# Substitutions in a nanobody modelled against RimP

The starting design is a nanobody (VHH) that sits, in the model, across a loop and a neighbouring helix of ribosome maturation factor RimP from Thermoproteaceae. Changes in binding are judged by computation from predicted structures, with nothing measured at the bench.

Target sequence: MLLGLCLTRSILDYRPVAFLKSWGPYAKLTAVSGRSMYVRVLEGPCVGVSREVALSLYPYYGWGRMEIEAEFGVEPANPPKAVRAVMRVPFGISEAVVRRQLEGFPLYEGSVALEYLEHVEFGEVVHVEPHPGAVLVHETRLRLVEIPVEDDAVVFRIG

Starting nanobody: QVQLVESGGRLVQTGGSLRLSCAASGDTSSIAATGWFRQAPGKEREFVAAIDSTGVLTYYADSVAGRFTISRDNAKNTVALQMNSLKPEDTAIYYCAARVQRGHFTFTDYWGQGTQVTVSS

Co-folded model of the target and the binder:
């Protein structure tokens, strides 16, 4: 299936999401390289993939003038429910805030965008059980560790 | 930490061919993509070509498509740029870049020192 980038200009640009009319609620996307990921399927302003999905499956995205339409394998999926997850979050972000924003999404280790006080902050998913791509659900045992504020710390930015 | 060393830049005549090589060392297991950029005097650095870690995905700037070929040798941790039908406008310092995956969609780019390519009339 040929899919391009679909920008919502919202936090969904930084989530593992494909904007498709069917295949849902979850799908597995596979790039020509064999790289694959679980995504949540949502309706959006267009048919395509989020910025997060584009960068995850085509890592040189942004190195040139690219209009990303790329070949994807798309199949319905039933990713496991996350049993446990560990996250580092910016100071002041509660478990309630994390759950409100991330429940129903597959979790992948690494950087994760969160909205807080009308700003986008970045946390980190440290660990996901049984494996990366498991979906955060209300039953998930979620452990939050605060990210220390350091004098020389780099402010996380939307990439 | 990733270190990149380019080689193969030299003086060639218009219409000639040249092969550049980029050797990667250090923590290379997380390299998701490798590419070539170039910078001519007085101009901004521009993208030339990229290849993913599997060697399957390639991407070229329009100005070099059909003339240049990027390839990789995973056993040697090297990426090559075969440059054919060279033109004076290809004169530049050529930089190797490696995009290292730090998270699912988060990357850090590392750069080599550059190698000079000069194409004479």
């Amino acid at each position: 299936m040929l899919l391009g980038l679909c920008l919502t200009r919202s936090i969904l640009d930084y989530r593992p999401v494909a904007f498709l009319k069917s295949w849902g609620p979850y799908a597995k996307l596979t790039a020509v390289s064999g790289r694959s990921m679980y995504v949540r399927v949502l309706e959006g302003p267009c048919v395509g993939v989020s910025r997060e999905v584009a960068l995850s499956l085509y890592p040189y995205y942004g190195w040139g003038r690219m209009e990303i339409e790329a070949e994807f394998g798309v199949e319905p999926a039933n990713p496991p429910k996350a049993v446990r997850a560990v996250m580092r979050v910016p100071f002041g972000i509660s478990e309630a805030v994390v759950r409100r924003q991330l429940e129903g999404f597959p979790l992948y280790e690494g950087s994760v965008a969160l909205e807080y006080l009308e700003h986008v902050e970045f946390g980190e998913v440290v660990h996901v059980e049984p494996h990366p791509g498991a979906v955060l659900v209300h039953e998930t045992r979620l452990r939050l560790v605060e990210i220390p504020v350091e004098d020389d710390a780099v402010v996380f930015r939307i990439g | 930490q990733v270190q990149l060393v380019e080689s193969g830049g030299r003086l060639v005549q218009t219409g000639g061919s040249l092969r550049l090589s980029c050797a990667a060392s250090g923590d290379t297991s997380s390299i998701a993509a490798t590419g070539w950029f170039r910078q001519a005097p007085g101009k901004e650095r521009e993208f030339v070509a990229a290849i993913d870690s599997t060697g399957v995905l390639t991407y070229y700037a329009d100005s070099v498509a059909g003339r240049f070929t990027i390839s990789r040798d995973n056993a040697k941790n090297t990426v090559a740029l075969q440059m054919n039908s060279l033109k004076p406008e290809d004169t530049a310092i050529y930089y190797c870049a490696a995009r290292v995956q730090r998270g699912h969609f988060t990357f850090t780019d590392y750069w080599g020192q550059g190698t000079q390519v000069t194409v004479s009339s």

Numbering runs sequentially along each chain, not by an antibody scheme. The nanobody surrounds Trp63 of the target loop with Ala33, Phe37, Phe47, Ala50, Ala97, Arg99 and Asp109. Its CDR2 lies against target Val32, Ser33 and Tyr60, while His104, Phe105 and Phe107 of CDR3 meet the helix. Each mutant is made from, and compared with, the best design so far, called the incumbent.

## Y59K and D109Y

With Y59K and D109Y, the mutant comes out behind in the prediction. In the incumbent, CDR2 Tyr59 touches target Tyr60 and Met66 and hydrogen-bonds to the Arg65 backbone, while CDR3 Asp109 hydrogen-bonds to target Trp63. The mutant cannot be placed reliably, and either substitution could be responsible.

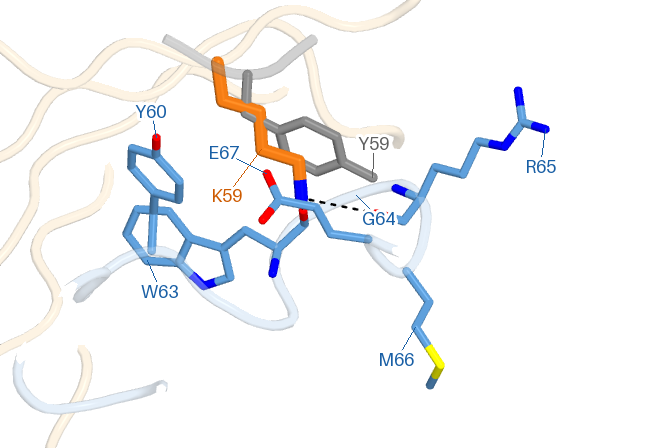
Y59K near target Tyr60, Arg65 and Met66, with the old side chain gray, the new one orange and target residues blue. These views use one predicted model apiece and draw its polar contacts as dashes; the text goes by what most predictions agree on, which may be fewer bonds.

## L57D and H104W

The pair L57D and H104W comes out ahead in the prediction and gives a new incumbent. In CDR2, Asp57 keeps leucine's contacts with target Val32, Tyr58 and Tyr60, loses Ser33 and adds a hydrogen bond to Tyr60. In CDR3, Trp104 lies against target Tyr108 and Glu109 and keeps a backbone hydrogen bond to Ser56, but drops histidine's other hydrogen bonds. The new polar bond or the larger ring may help; their effects are not separated.

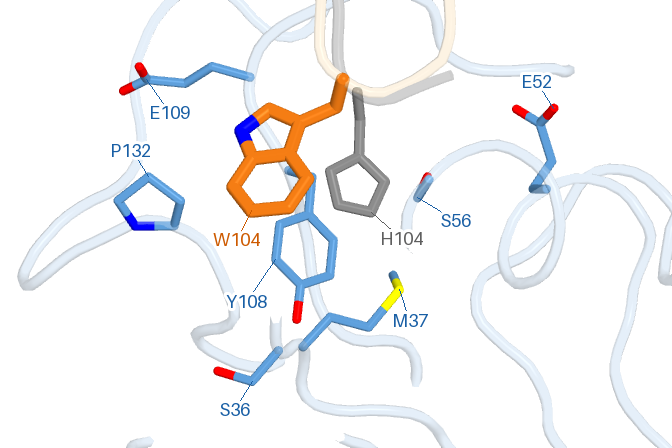
H104W among target Ser56, Tyr108 and Glu109.

## R99D and T106F

Combining R99D and T106F in CDR3 puts the mutant far behind in the prediction, without a dependable binding mode. Arg99 lies on target Trp63 and hydrogen-bonds to the backbone of Pro59 and Tyr61, whereas Thr106 only grazes target Ser111. Aspartate cannot donate hydrogen bonds as arginine does, although the added phenylalanine may also hurt.

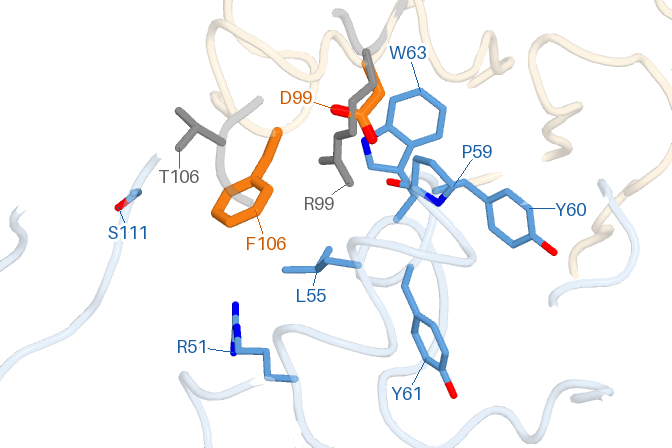
R99D and T106F, laid onto the earlier design's pose, near target Pro59, Tyr61, Trp63 and Ser111.

## A32P

A32P, in CDR1, falls behind in the prediction. Proline touches target Pro59 just as alanine does, but nanobody Tyr59 loses a contact with target Ile68, and Trp104 loses its backbone bond to target Ser56. The rigid ring may shift how the whole nanobody sits.

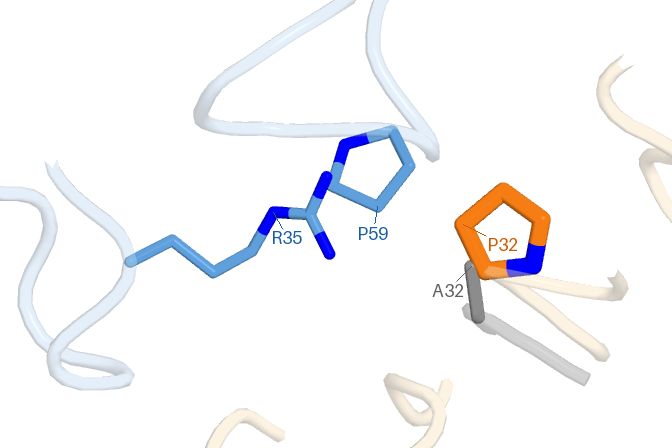
A32P beside target Arg35 and Pro59.

## W104D

W104D comes out about level in the prediction, so Trp104 stays. Aspartate still touches target Tyr108 and Glu109, and trades the bond to Ser56 for hydrogen bonds with the Glu109 backbone. These may offset the repulsion expected between the neighbouring acids. A large ring appears dispensable here.

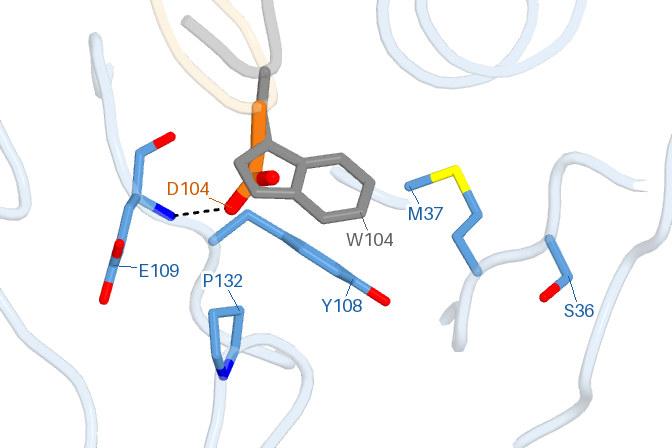
W104D next to target Tyr108 and Glu109.

## R99F

The prediction places R99F far behind, and the mutant's position on the target is uncertain. Phenylalanine could in principle lie on target Trp63, but cannot make arginine's hydrogen bonds to the loop backbone. A bulky nonpolar group seems a poor replacement for them.

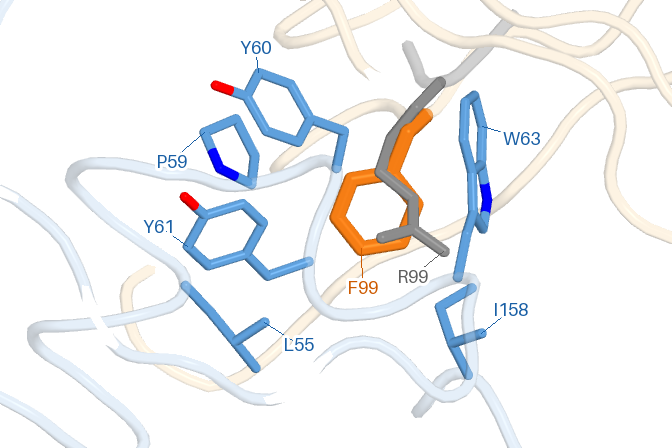
R99F with target Pro59, Tyr60, Tyr61 and Trp63.

## G35R

G35R trails far behind in the prediction and yields no trustworthy complex. Gly35, in CDR1, only brushes target Trp63. Its lack of a side chain probably leaves room that a long, charged arginine would take from the target's ring.

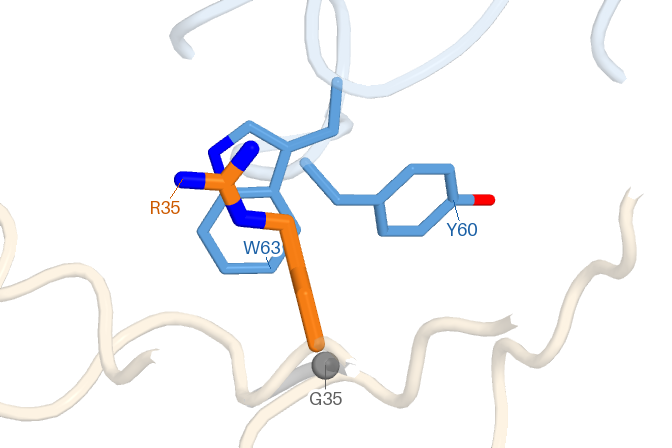
G35R, laid onto the earlier design's pose, beside target Tyr60 and Trp63.

## D52V

D52V also comes out far behind in the prediction. Asp52, in CDR2, hardly reaches target Ser33; valine gains contact with target Pro59 and Tyr60, while nanobody Tyr59 loses target Ile68. These contacts do not explain so large a setback, though the site may prefer an acid to a branched, nonpolar group.

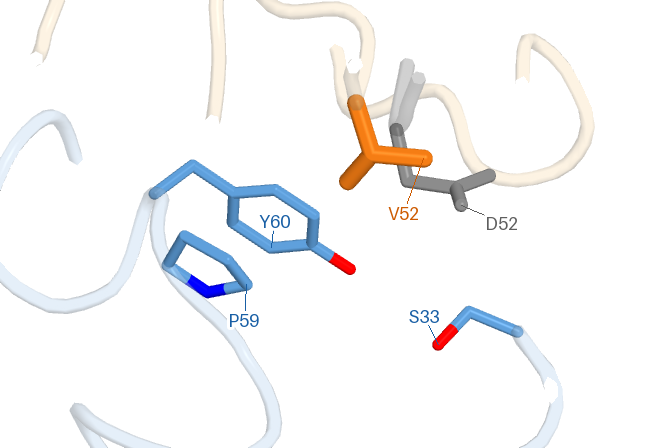
D52V near target Ser33, Pro59 and Tyr60.

## D57E and F107L

Together, D57E and F107L finish behind in the prediction. Glu57 reproduces aspartate's contacts, including the hydrogen bond to target Tyr60. The smaller Leu107 in CDR3 keeps target Leu55 but no longer reaches Pro59. Nanobody Ala33 also loses that proline, while Phe105 gains target Ser111. Thinner cover over Pro59 is a plausible cause, but neither substitution is tested alone.

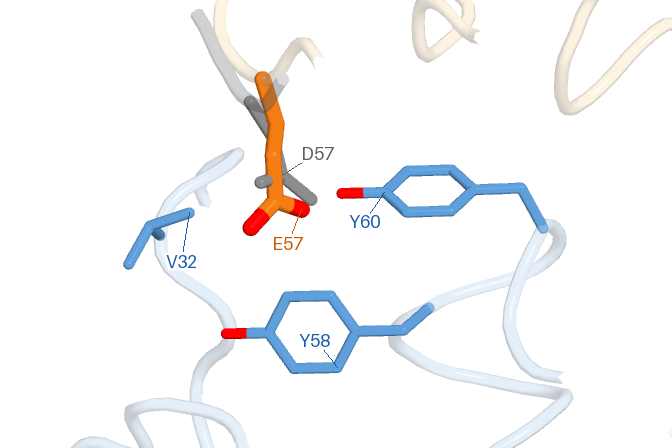
D57E against target Val32, Tyr58 and Tyr60.

## A32W

A32W leaves the mutant behind in the prediction. Tryptophan extends alanine's contact with target Pro59 to Arg35 and Ser56, and both its backbone and nanobody Ser53 hydrogen-bond to target Arg35. Yet the same contacts with target Ile68 and Ser56 are lost as with A32P, suggesting that local gains come at the expense of the fit elsewhere.

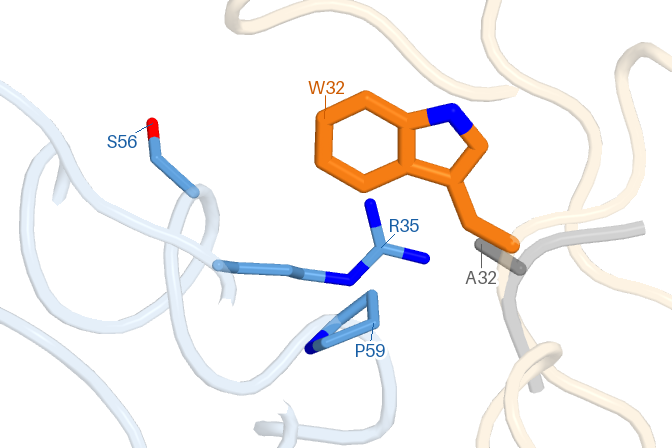
A32W among target Arg35, Ser56 and Pro59.

## G35I and D57I

With G35I and D57I, the mutant drops far behind in the prediction and has no reliable placement. Ile57 cannot make aspartate's side-chain hydrogen bond to target Tyr60, and Ile35 adds bulk near target Trp63. Crowding would agree with G35R, particularly as the starting design accommodates a nonpolar residue at nanobody position 57, but the cause is not isolated.

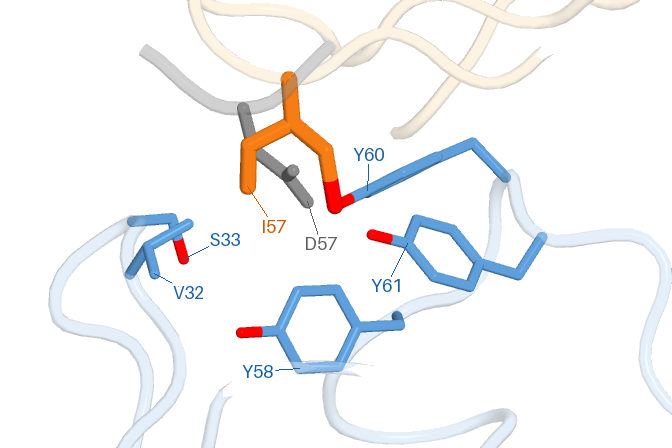
D57I near target Val32, Tyr58 and Tyr60.

## D52S and R99F

D52S with R99F lands far behind in the prediction, again without a credible complex. The mutant gives up an acid near target Ser33 as well as arginine's bonds to the target loop. Because R99F alone does comparable damage, little can be learned about the serine.

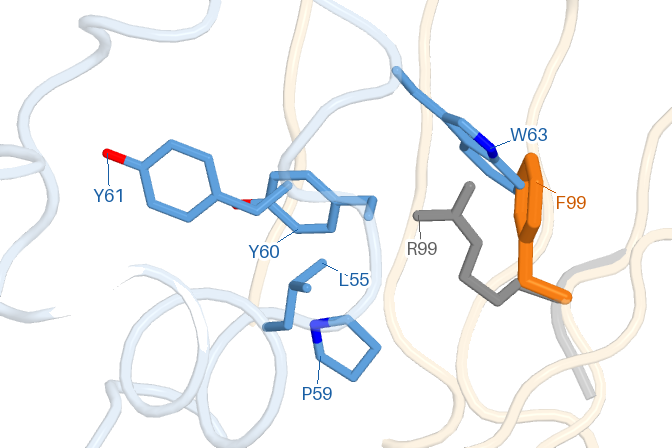
R99F, laid onto the earlier design's pose, near target Pro59, Tyr61 and Trp63.

## A32V and A97F

The prediction puts A32V with A97F far behind and leaves the binding mode unresolved. Both enlarge alanines that already touch the target, Ala32 at Pro59 and CDR3 Ala97 at Trp63. Either could crowd a close fit.

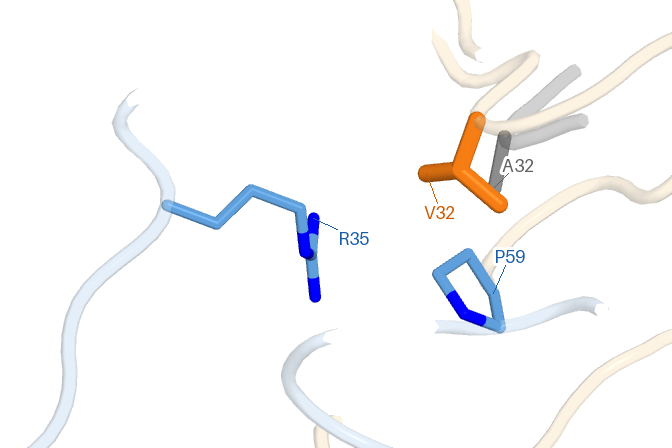
A32V beside target Arg35 and Pro59.

## R99P

R99P comes out behind in the prediction, though by less than R99F. Proline still touches target Trp63 but makes neither hydrogen bond to the loop. Nanobody Ala33, Ala50 and Asp57 lose target Pro59, Tyr60 and Tyr58 respectively, while nanobody Asp52 gains Tyr60 and Thr54 gains Ser33. Arginine's bonds appear to seat the loop, and a compact replacement may be less disruptive than a bulky or acidic one.

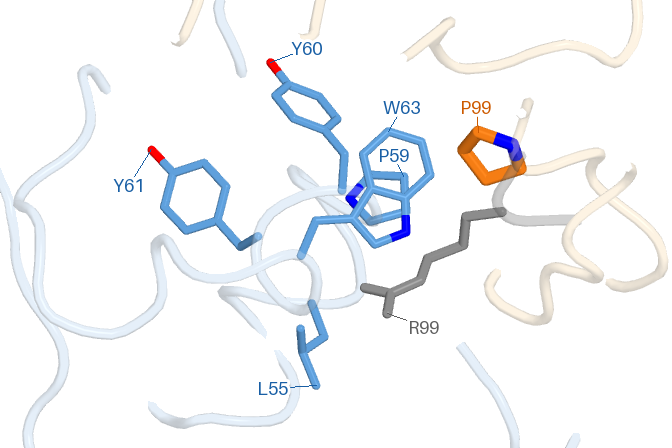
R99P with target Pro59, Tyr61 and Trp63.

## T34L and A50D

T34L and A50D together fall far behind in the prediction, with no convincing placement. CDR1 Thr34 is only marginally in touch with target Trp63, while CDR2 Ala50 lies against both Tyr60 and Trp63. Burying a charge beside these rings is probably costly, although the larger leucine may contribute.

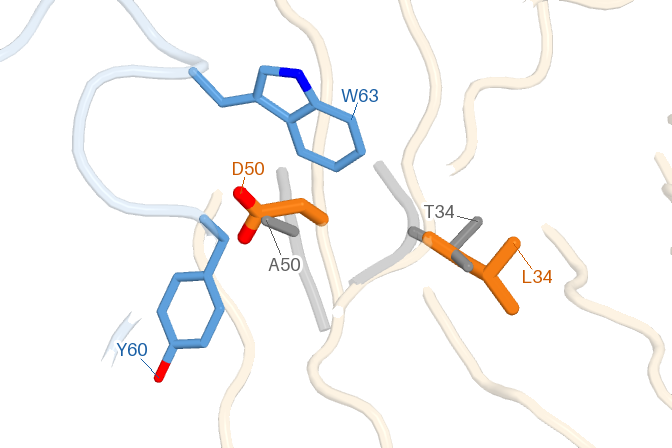
T34L and A50D near target Tyr60 and Trp63.

## D52E

D52E moves ahead in the prediction and is carried forward. Where aspartate just skims target Ser33, glutamate rests against Ser33 and Pro59 and forms a salt bridge with target Arg35. One extra methylene apparently brings the charge within reach of a partner, an interaction that valine cannot offer.

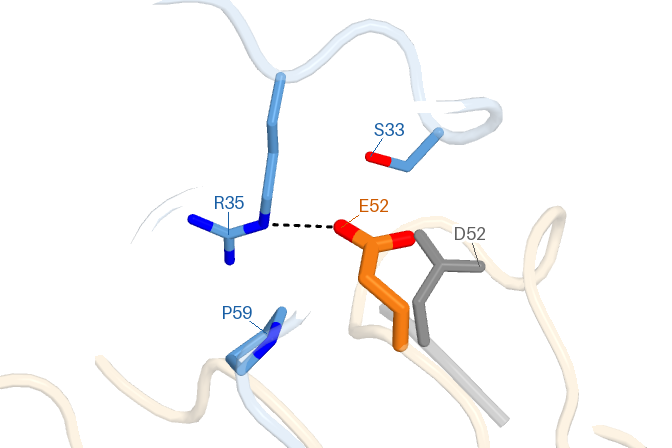
D52E with target Ser33, Arg35 and Pro59.

## G103R

G103R comes out ahead in the prediction and becomes the incumbent. CDR3 Gly103 scarcely meets target Glu109 and Gly110. Arginine lies along Gly110, forms a salt bridge with target Glu124 and hydrogen-bonds to the Val125 backbone. Nanobody Trp104 exchanges its bond to target Ser56 for packing there and gains a backbone bond with Ser111, while Phe105 loses Ser56. The gain probably comes from extending the interface to a complementary charge.

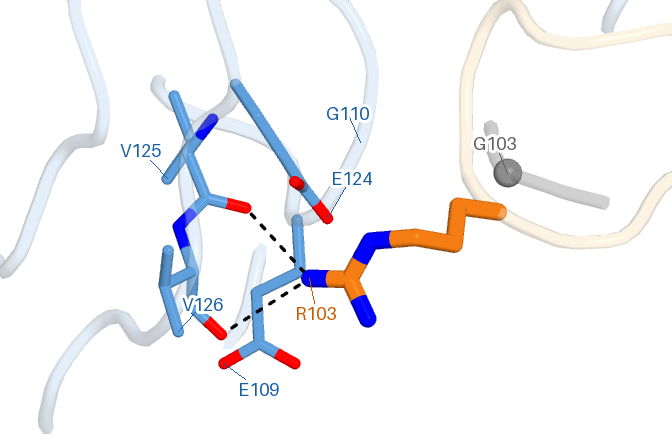
G103R near target Gly110, Glu124 and Val125.

## The resulting design

The best design carries D52E, L57D, G103R and H104W. It comes out far ahead of the start in the prediction, and its interface is modelled with confidence.

Final nanobody: QVQLVESGGRLVQTGGSLRLSCAASGDTSSIAATGWFRQAPGKEREFVAAIESTGVDTYYADSVAGRFTISRDNAKNTVALQMNSLKPEDTAIYYCAARVQRRWFTFTDYWGQGTQVTVSS

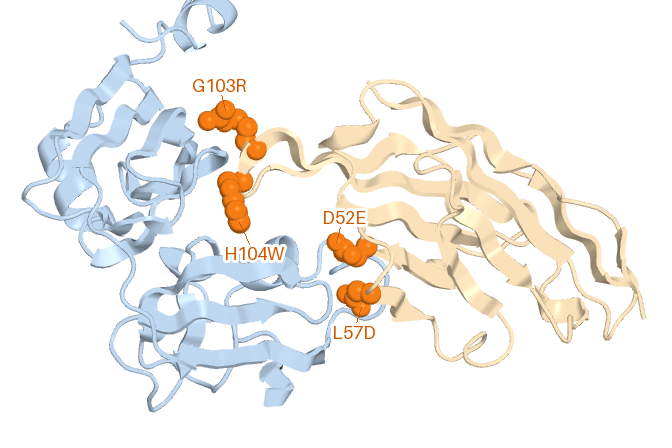
The whole final complex, with the target pale blue, the nanobody pale orange and side chains that differ from the start as orange spheres.

## What the predictions favor against RimP

The interface centres on target Pro59, Tyr60 and Trp63. Against this loop, the predictions favor nanobody Arg99 for its hydrogen bonds to the backbone, and small residues that appear to leave room for the target's rings: Gly35, Ala32 and, on evidence from paired substitutions, Ala50 and Ala97. Nanobody Phe37, Phe47 and Asp109 complete the setting for Trp63, while Phe105 and Phe107 cover the helix, though none is tested alone.

At the edges, the predictions favor long, charged side chains: nanobody Glu52 facing target Arg35, and nanobody Arg103 facing target Glu124. An acid at nanobody position 57 can hydrogen-bond to target Tyr60, and position 104 accepts tryptophan or aspartate about equally. The changes to avoid are replacing Arg99, adding bulk or charge to the small residues around Trp63, enlarging Ala32 and placing valine at position 52.